The target is a DUF4183 domain-containing protein from the Bacillus cereus group, possibly a single domain of it: MPLQLMKVTVNATTTVNPNLKSTKYFYITPTSVPAGTPFAINFSLFRNDNGNPVTLPIFLPTNGYANLYMNGVLQMNAILSFTSSTPTTGSVVITIPGSPDTVILSGTPIILEIVTIDSDDSTTTIQT

The starting design was a 68-residue minibinder: GEPYYFNDGEPLPHMSPYEFYFLLEAYRRRRALGSKAARYQARRLQRILRRNARDNPELRAALEAAEQ

Structure prediction before any mutation:
């Protein structure tokens, strides 16, 4: 019996629908922090935009960006880092530039905005 | 020491009501302090809040009350 090869023609069409999702986190500094000193804020110390404690970890998104506001003013990205990629622990770390005589005053309002680009409603259609 | 003055960066655009009241409380606290640095930062916060309250009568009234 001879072997018979079958060719299957496959056509695929993908529709991508990107969406921006913004999540904001709120914190008030309890102490003064000098320039050059890393200031770590555990994720659990943030409040959401309803004033409630944050119960999920804060991640720097793989597809998105973070904005940090101090006293309502956007800060350079270079002062911001994240200590953990795990859902159970971590902190947002802020290190302001300048001499140690420069300080973040106690009671400084901090807003962290995490923007993610989501394409969960993308579809792929396969036809044969 | 000298307060951190990165106040010339872009201000928070289009504040939600929650963001406005969050910053308004910081303004009240700074205004209540007697130090030169606290008064300077209160004036900076007031400027941002005034800009964001301009077209919202409820937010403008809240700011005016805090300014008394």
């Amino acid at each position: 019996m001879p072997l018979q090869l079958m060719k299957v023609t496959v056509n695929a069409t993908t529709t991508v629908n990107p969406n921006l999702k913004s999540t904001k986190y709120f914190y008030i500094t309890p102490t003064s922090v000098p320039a050059g000193t890393p200031f770590a804020i555990n994720f659990s110390l943030f409040r959401n935009d309803n004033g409630n404690p944050v119960t999920l970890p804060i991640f720097l998104p793989t597809n998105g960006y973070a904005n940090l506001y101090m006293n309502g003013v956007l800060q350079m990205n270079a002062i911001l880092s994240f200590t953990s990629s795990t859902p159970t622990t971590g902190s947002v770390v802020i290190t302001i530039p300048g001499s140690p005589d420069t300080v973040i005053l106690s009671g400084t309002p901090i807003i962290l905005e995490i923007v993610t680009i989501d394409s969960d409603d993308s579809t792929t259609t396969i036809q044969t | 020491g000298e307060p951190y003055y990165f106040n010339d960066g872009e201000p928070l655009p289009h504040m939600s009501p929650y963001e406005f009241y969050f910053l308004l409380e910081a303004y009240r606290r700074r205004r209540a302090l007697g130090s030169k640095a606290a008064r300077y930062q209160a004036r900076r916060l007031q400027r941002i809040l005034r800009r964001n309250a301009r077209d919202n009568p409820e937010l403008r009234a809240a700011l005016e009350a805090a300014e008394q």

The site combined strands and loops. The binder's N-terminal loop made backbone hydrogen bonds to the target's Asp101, Val103, Leu74 and Gly72. Its first helix covered a largely hydrophobic strand surface that included the target's Phe26, Ile28, Pro109 and Ile111, and its second helix reached the target's Asn71 and Gly72. All structures and binding effects here were computed, not measured.

The first candidate, Glu10→Trp/Glu19→Gln, gave a large predicted loss. Binder Glu10 had made a backbone hydrogen bond to the target's Leu74, while Glu19, in the first helix, lay against the target's Phe26 and formed a salt bridge with Lys24. Glutamine keeps the shape but cannot form that bridge. With no reliable pose for the variant, neither edit could be singled out.

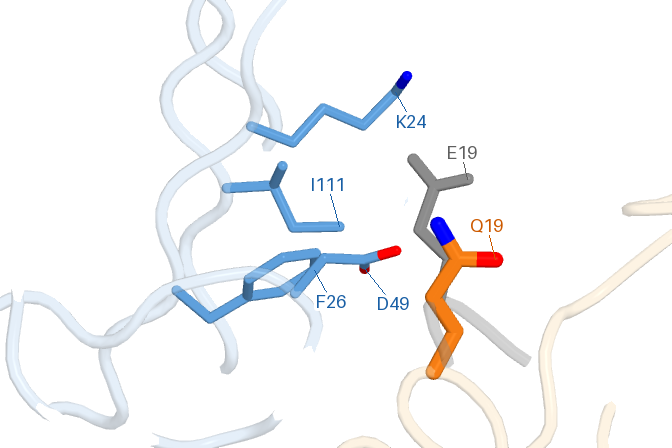
Glu19→Gln near the target's Lys24, Phe26, Asp49 and Ile111, with the old side chain gray, the new one orange and target residues blue. Dashes in these pictures mark polar contacts in a single prediction; some don't hold up in repeat predictions, and the text doesn't count them.

Pro11→Ser/Glu19→Gln also scored far below the starting design, with no dependable placement. Binder Pro11 had only grazed the target's Tyr69, Gly72 and Val73. The shared Glu19 edit was a natural suspect, although serine could also have loosened the loop.

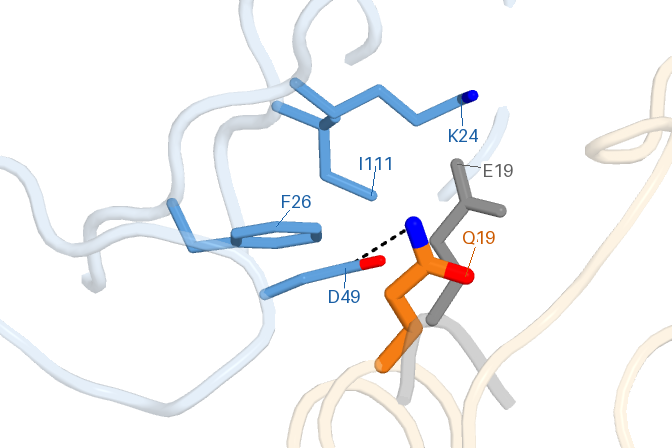
Glu19→Gln beside the target's Lys24, Phe26, Asp49 and Ile111.

Pro3→Phe/Leu23→Glu was predicted to impair binding severely. The binder's loop residue Pro3 had rested on the target's Leu105, and its helical Leu23 on Gly72 and Pro109. A carboxylate on that nonpolar surface would lose water with little compensation, but the pose was uncertain and the bulky phenylalanine may have contributed.

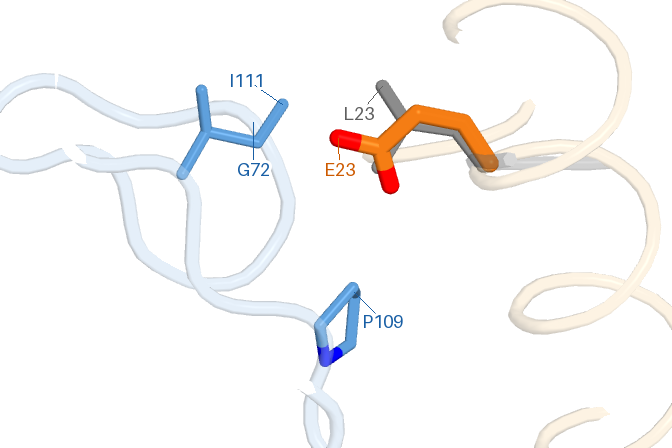
Leu23→Glu with the target's Gly72, Pro109 and Ile111.

Asn7→Ala/Glu10→Arg left predicted binding about the same. Neither new loop residue kept a steady contact, so Asn7's light touch on the target's Val73 and Glu10's bond to Leu74 disappeared. The binder shifted, losing the backbone bonds of its Glu2 while its Ser16 gained a hydrogen bond to the target's Asp49. The starting design remained the running best.

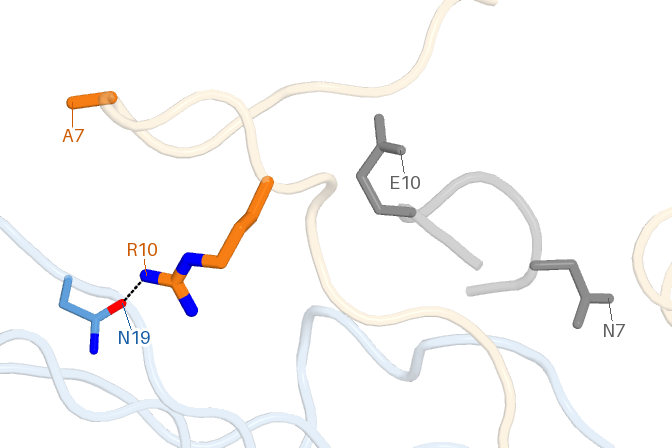
Glu10→Arg and Asn7→Ala with the target's Asn19, the old binder laid onto the new pose.

Phe6→Gln/Leu23→Gln/Gln41→Leu was expected to be a much weaker binder. Binder Phe6 had lain against the target's Gln75 and Met76, while Gln41, in the second helix, only brushed Asn71 and Leu105. Once again a polar group replaced Leu23, which may have mattered, but there was no trustworthy complex in which to separate the edits.

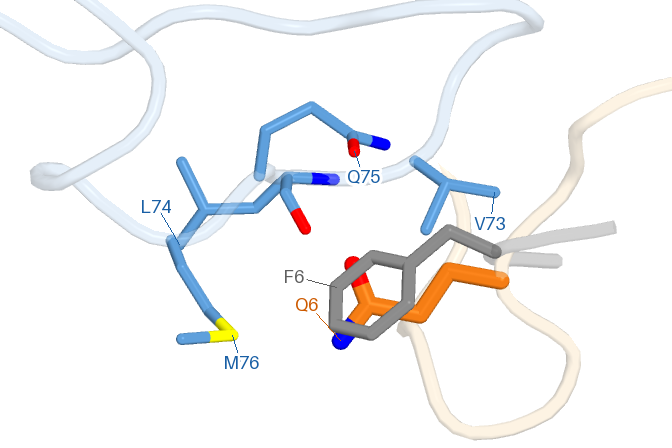
Phe6→Gln near the target's Val73, Leu74, Gln75 and Met76.

The single edit Ala26→Glu produced a large predicted loss and no convincing pose. Alanine's methyl group had sat against the target's Pro109, where the first helix approached the strand closely. Glutamate was probably too large, too charged or both.

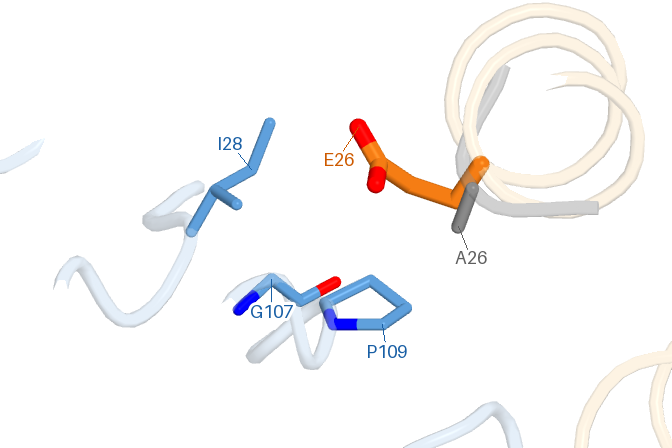
Ala26→Glu among the target's Ile28, Gly107 and Pro109.

Glu10→Pro/Ile48→Val gave a predicted gain and became the running best. Binder Pro10 kept the backbone hydrogen bond to the target's Leu74 and added packing against it. Proline also restricts a loop's backbone, which may lower the cost of ordering it. In the second helix, Val48 contacted the target's Gly72 as isoleucine had. The new contact points toward proline, though neither edit was tested alone.

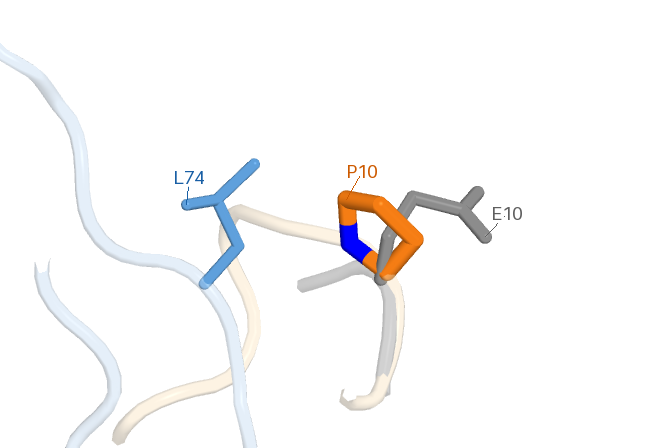
Glu10→Pro beside the target's Leu74.

Phe22→Arg scored below the running best. From the first helix, phenylalanine had spanned the target's Phe26, Ile28, Pro109 and Ile111. Arginine retained Phe26 and Ile28 but lost the others, and binder Leu23 lost the target's Gly72. A flexible, charged chain was presumably a poor substitute for a flat ring on this hydrophobic patch.

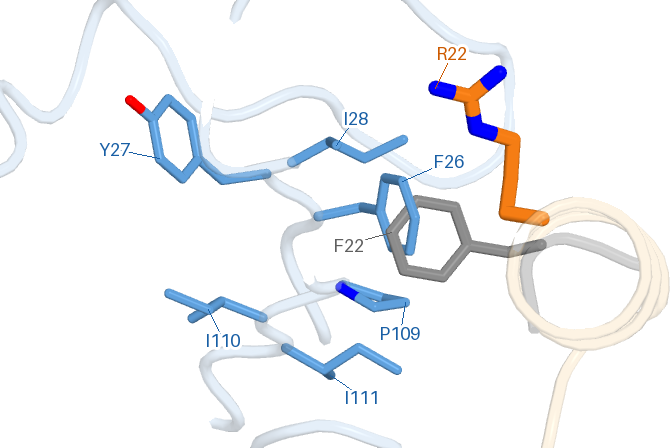
Phe22→Arg against the target's Phe26, Ile28, Pro109 and Ile111.

Pro13→Lys was predicted to improve binding and was carried forward. The binder's proline had touched the target's Tyr69, whereas lysine found no lasting partner, so the contacts do not explain the gain. A change in the loop's flexibility or charge is one possibility.

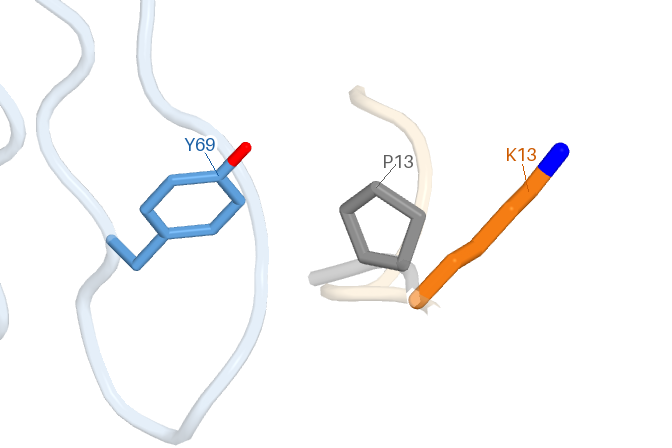
Pro13→Lys near the target's Tyr69.

Leu12→Arg/Arg30→Tyr/Arg44→Gln scored above the running best and replaced it. Binder Arg12 preserved leucine's packing on the target's Tyr69 and backbone bond to Gly72, and added a salt bridge to Glu113, despite lying near the positive Lys24. In the first helix, Arg30 had bonded to the backbone of the target's Ser106; Tyr30 bonded to the backbone of Ser106, Gly107 and Thr108 and lay against Gly107. In the second helix, Gln44 packed and hydrogen-bonded with the target's Asn71, where arginine had lacked a steady partner. Each edit added plausible interactions, so none can take sole credit.

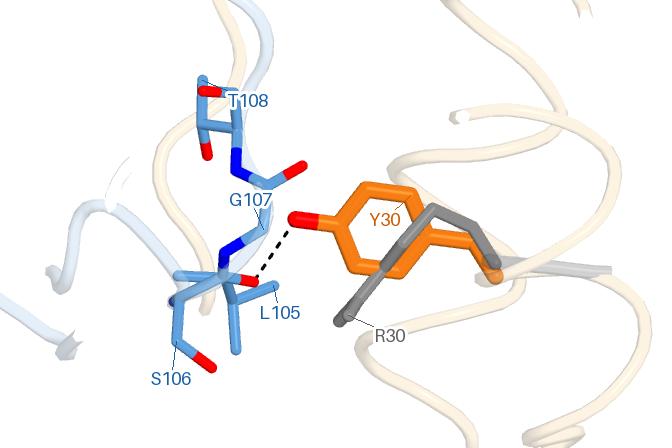
Arg30→Tyr alongside the target's Leu105, Ser106, Gly107 and Thr108.

With Glu19→Tyr came a large predicted loss, and the binder could not be placed reliably. In the running best, Glu19 lay against the target's Lys24, Phe26 and Ile111, although the earlier salt bridge was no longer evident. Tyrosine may have crowded this spot or given up a more general attraction to the lysine.

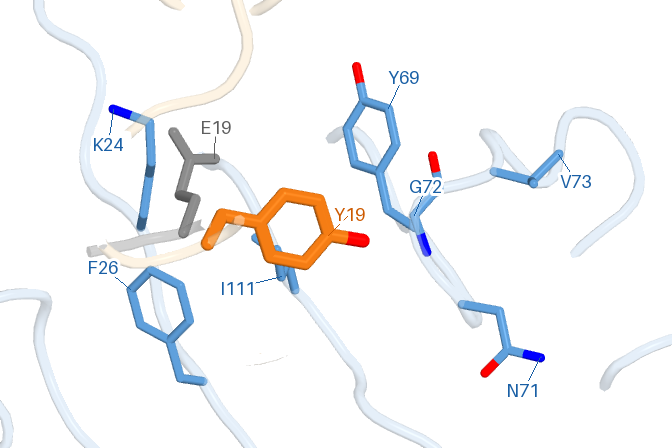
Glu19→Tyr near the target's Lys24, Phe26 and Ile111, the variant laid onto the earlier design's pose.

Leu33→Glu made no appreciable difference to predicted binding and was not kept. Neither side chain at this position in the first helix engaged the target consistently, which probably explains why a charge was tolerated.

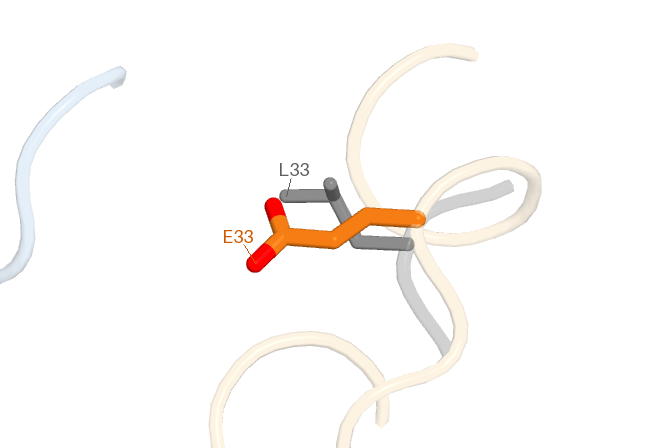
Leu33→Glu, with no target residue close enough to be drawn.

Pro10→Gln/Arg29→Gln/Tyr30→Leu was expected to bind far more weakly. The binder shifted, and position 10 lost its hold on the target's Leu74. Arg29 had packed against the target's Ile28 and bonded to the backbone of Gly107, but glutamine did neither. Leu30, lacking tyrosine's hydroxyl, lost the bonds to the target's Ser106 through Thr108 and merely skimmed Asn71 and Leu105. These losses could not be weighed separately.

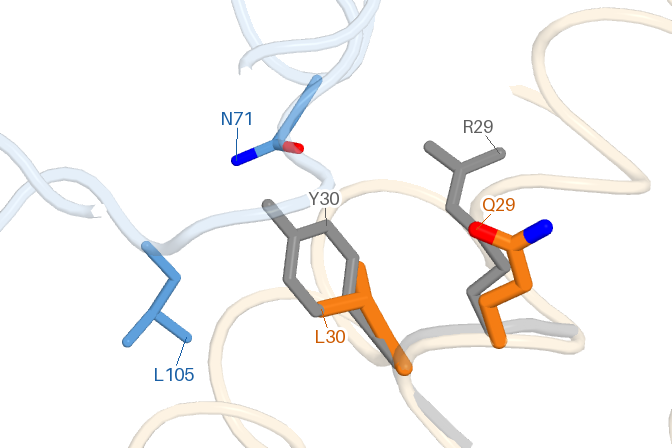
Tyr30→Leu and Arg29→Gln with the target's Asn71 and Leu105, the old binder laid onto the new pose.

Tyr5→Leu/Asn56→Asp scored about level with the running best and was set aside. Both binder positions lay in loops and had no persistent target contact before or after.

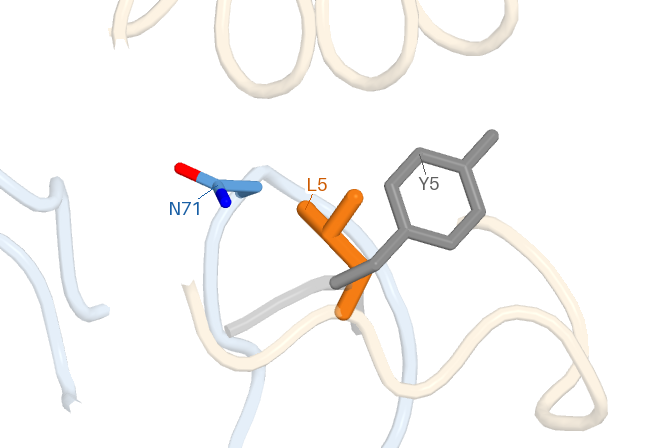
Tyr5→Leu with the target's Asn71.

Asp8→Gly was likewise neutral in the prediction and was not retained. The binder's aspartate had lightly touched the target's loop around Val73 and Leu74, and glycine made no steady contact. The pose shifted and binder Glu2 lost its backbone bonds, perhaps offset by new hydrogen bonds from Tyr30 to the target's Thr108 and from Gln41 to the backbone of Leu105.

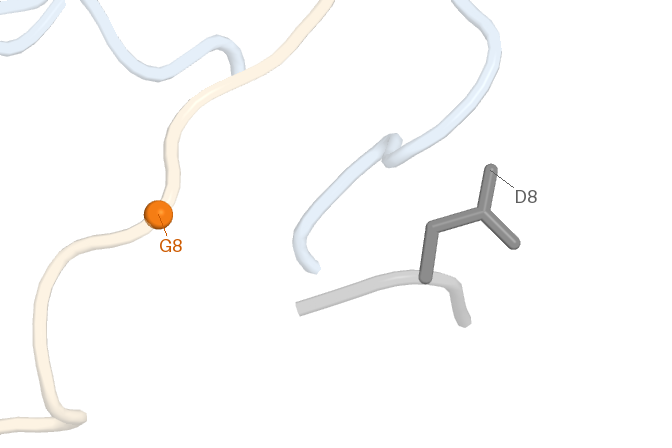
Asp8→Gly, with the old binder laid onto the new pose and no target residue near enough to draw.

Glu19→Lys was predicted to impair binding sharply, leaving no credible pose. Reversing the charge beside the target's Lys24 could have caused repulsion. Since neutral tyrosine had also fared badly, the broader inference is that glutamate's charge and fit against Lys24, Phe26 and Ile111 were hard to replace.

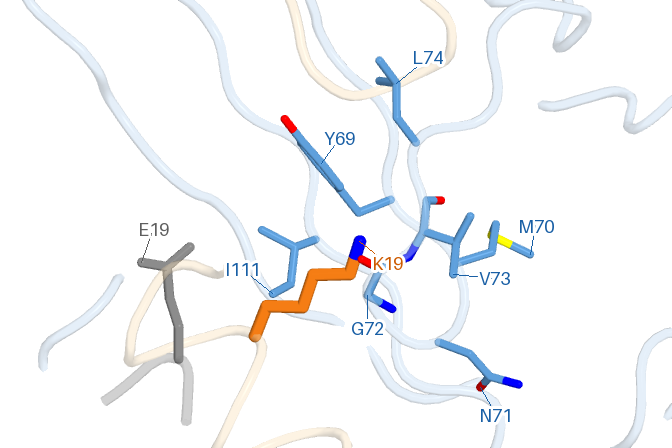
Glu19→Lys with the target's Tyr69, Gly72 and Ile111, the variant laid onto the earlier design's pose.

Phe6→Glu brought no clear predicted gain or loss, and the running best stood. This binder ring had contacted the target's Met70, Asn71, Gln75, Ile104 and Thr108, whereas glutamate held none of them. The binder shifted, its Tyr30 gaining a hydrogen bond to the target's Thr108 and its Gln41 packing against Asn71, but the contacts hardly explain so mild an outcome. A residue with many neighbors need not be indispensable.

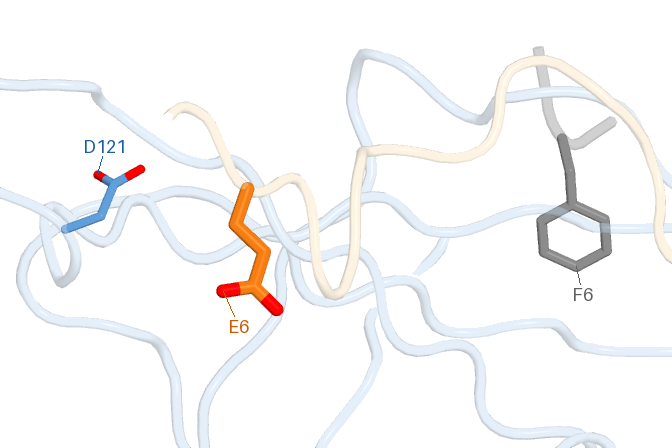
Phe6→Glu with the target's Asp121, the old binder laid onto the new pose.

Phe6→Tyr/Glu19→Asp/Gln41→Val scored far below the running best and yielded no reliable complex. Tyrosine added a hydroxyl to the binder's loop ring, and aspartate kept the charge at position 19 but shortened its reach. Valine could not reproduce Gln41's hydrogen bonds to the target's Asn71 and Thr108. The result fits a need for glutamate's length as well as its charge, without isolating it.

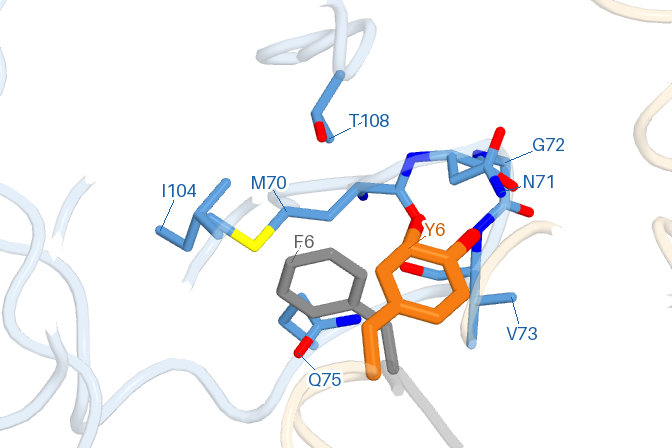
Phe6→Tyr among the target's Met70, Asn71, Gln75, Ile104 and Thr108.

The overall best carried Glu10→Pro/Leu12→Arg/Pro13→Lys/Arg30→Tyr/Arg44→Gln/Ile48→Val. It had a confidently modelled interface and was expected to be a much stronger binder than the starting design.

Its sequence was: GEPYYFNDGPPRKHMSPYEFYFLLEAYRRYRALGSKAARYQARQLQRVLRRNARDNPELRAALEAAEQ

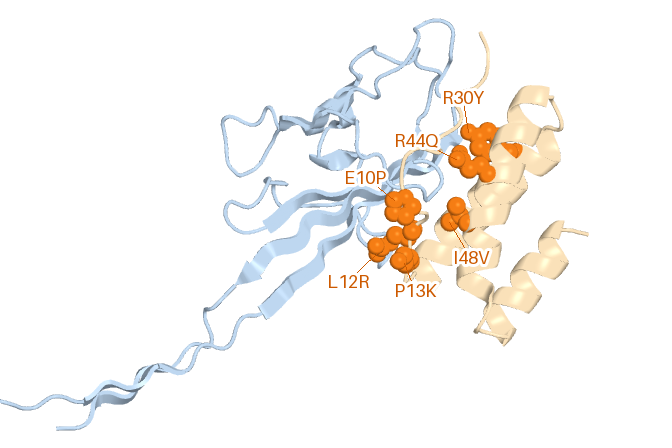
The whole final complex, with the target pale blue, the binder pale orange and side chains that differ from the start as orange spheres.

The predictions favor a first helix that meets the target's Phe26, Ile28, Pro109 and Ile111 with nonpolar side chains: an aromatic ring at binder position 22, a small residue at 26 and probably leucine at 23. They favor glutamate at 19, beside the target's Lys24, since every candidate that replaced it scored far lower.

Around that core, the favored binder residues were Pro10 against the target's Leu74, Arg12 reaching Glu113, Arg29 and Tyr30 bonding to the backbone around Gly107, and Gln41 and Gln44 bonding to Asn71. The evidence for these came from combined edits and is less certain. Lysine was preferred to proline at 13 for reasons the contacts left open, while positions 5, 6, 8, 33 and 56 tolerated change. The main things to avoid, by these predictions, are charge on the hydrophobic patch, bulk at position 26 and loss of Glu19.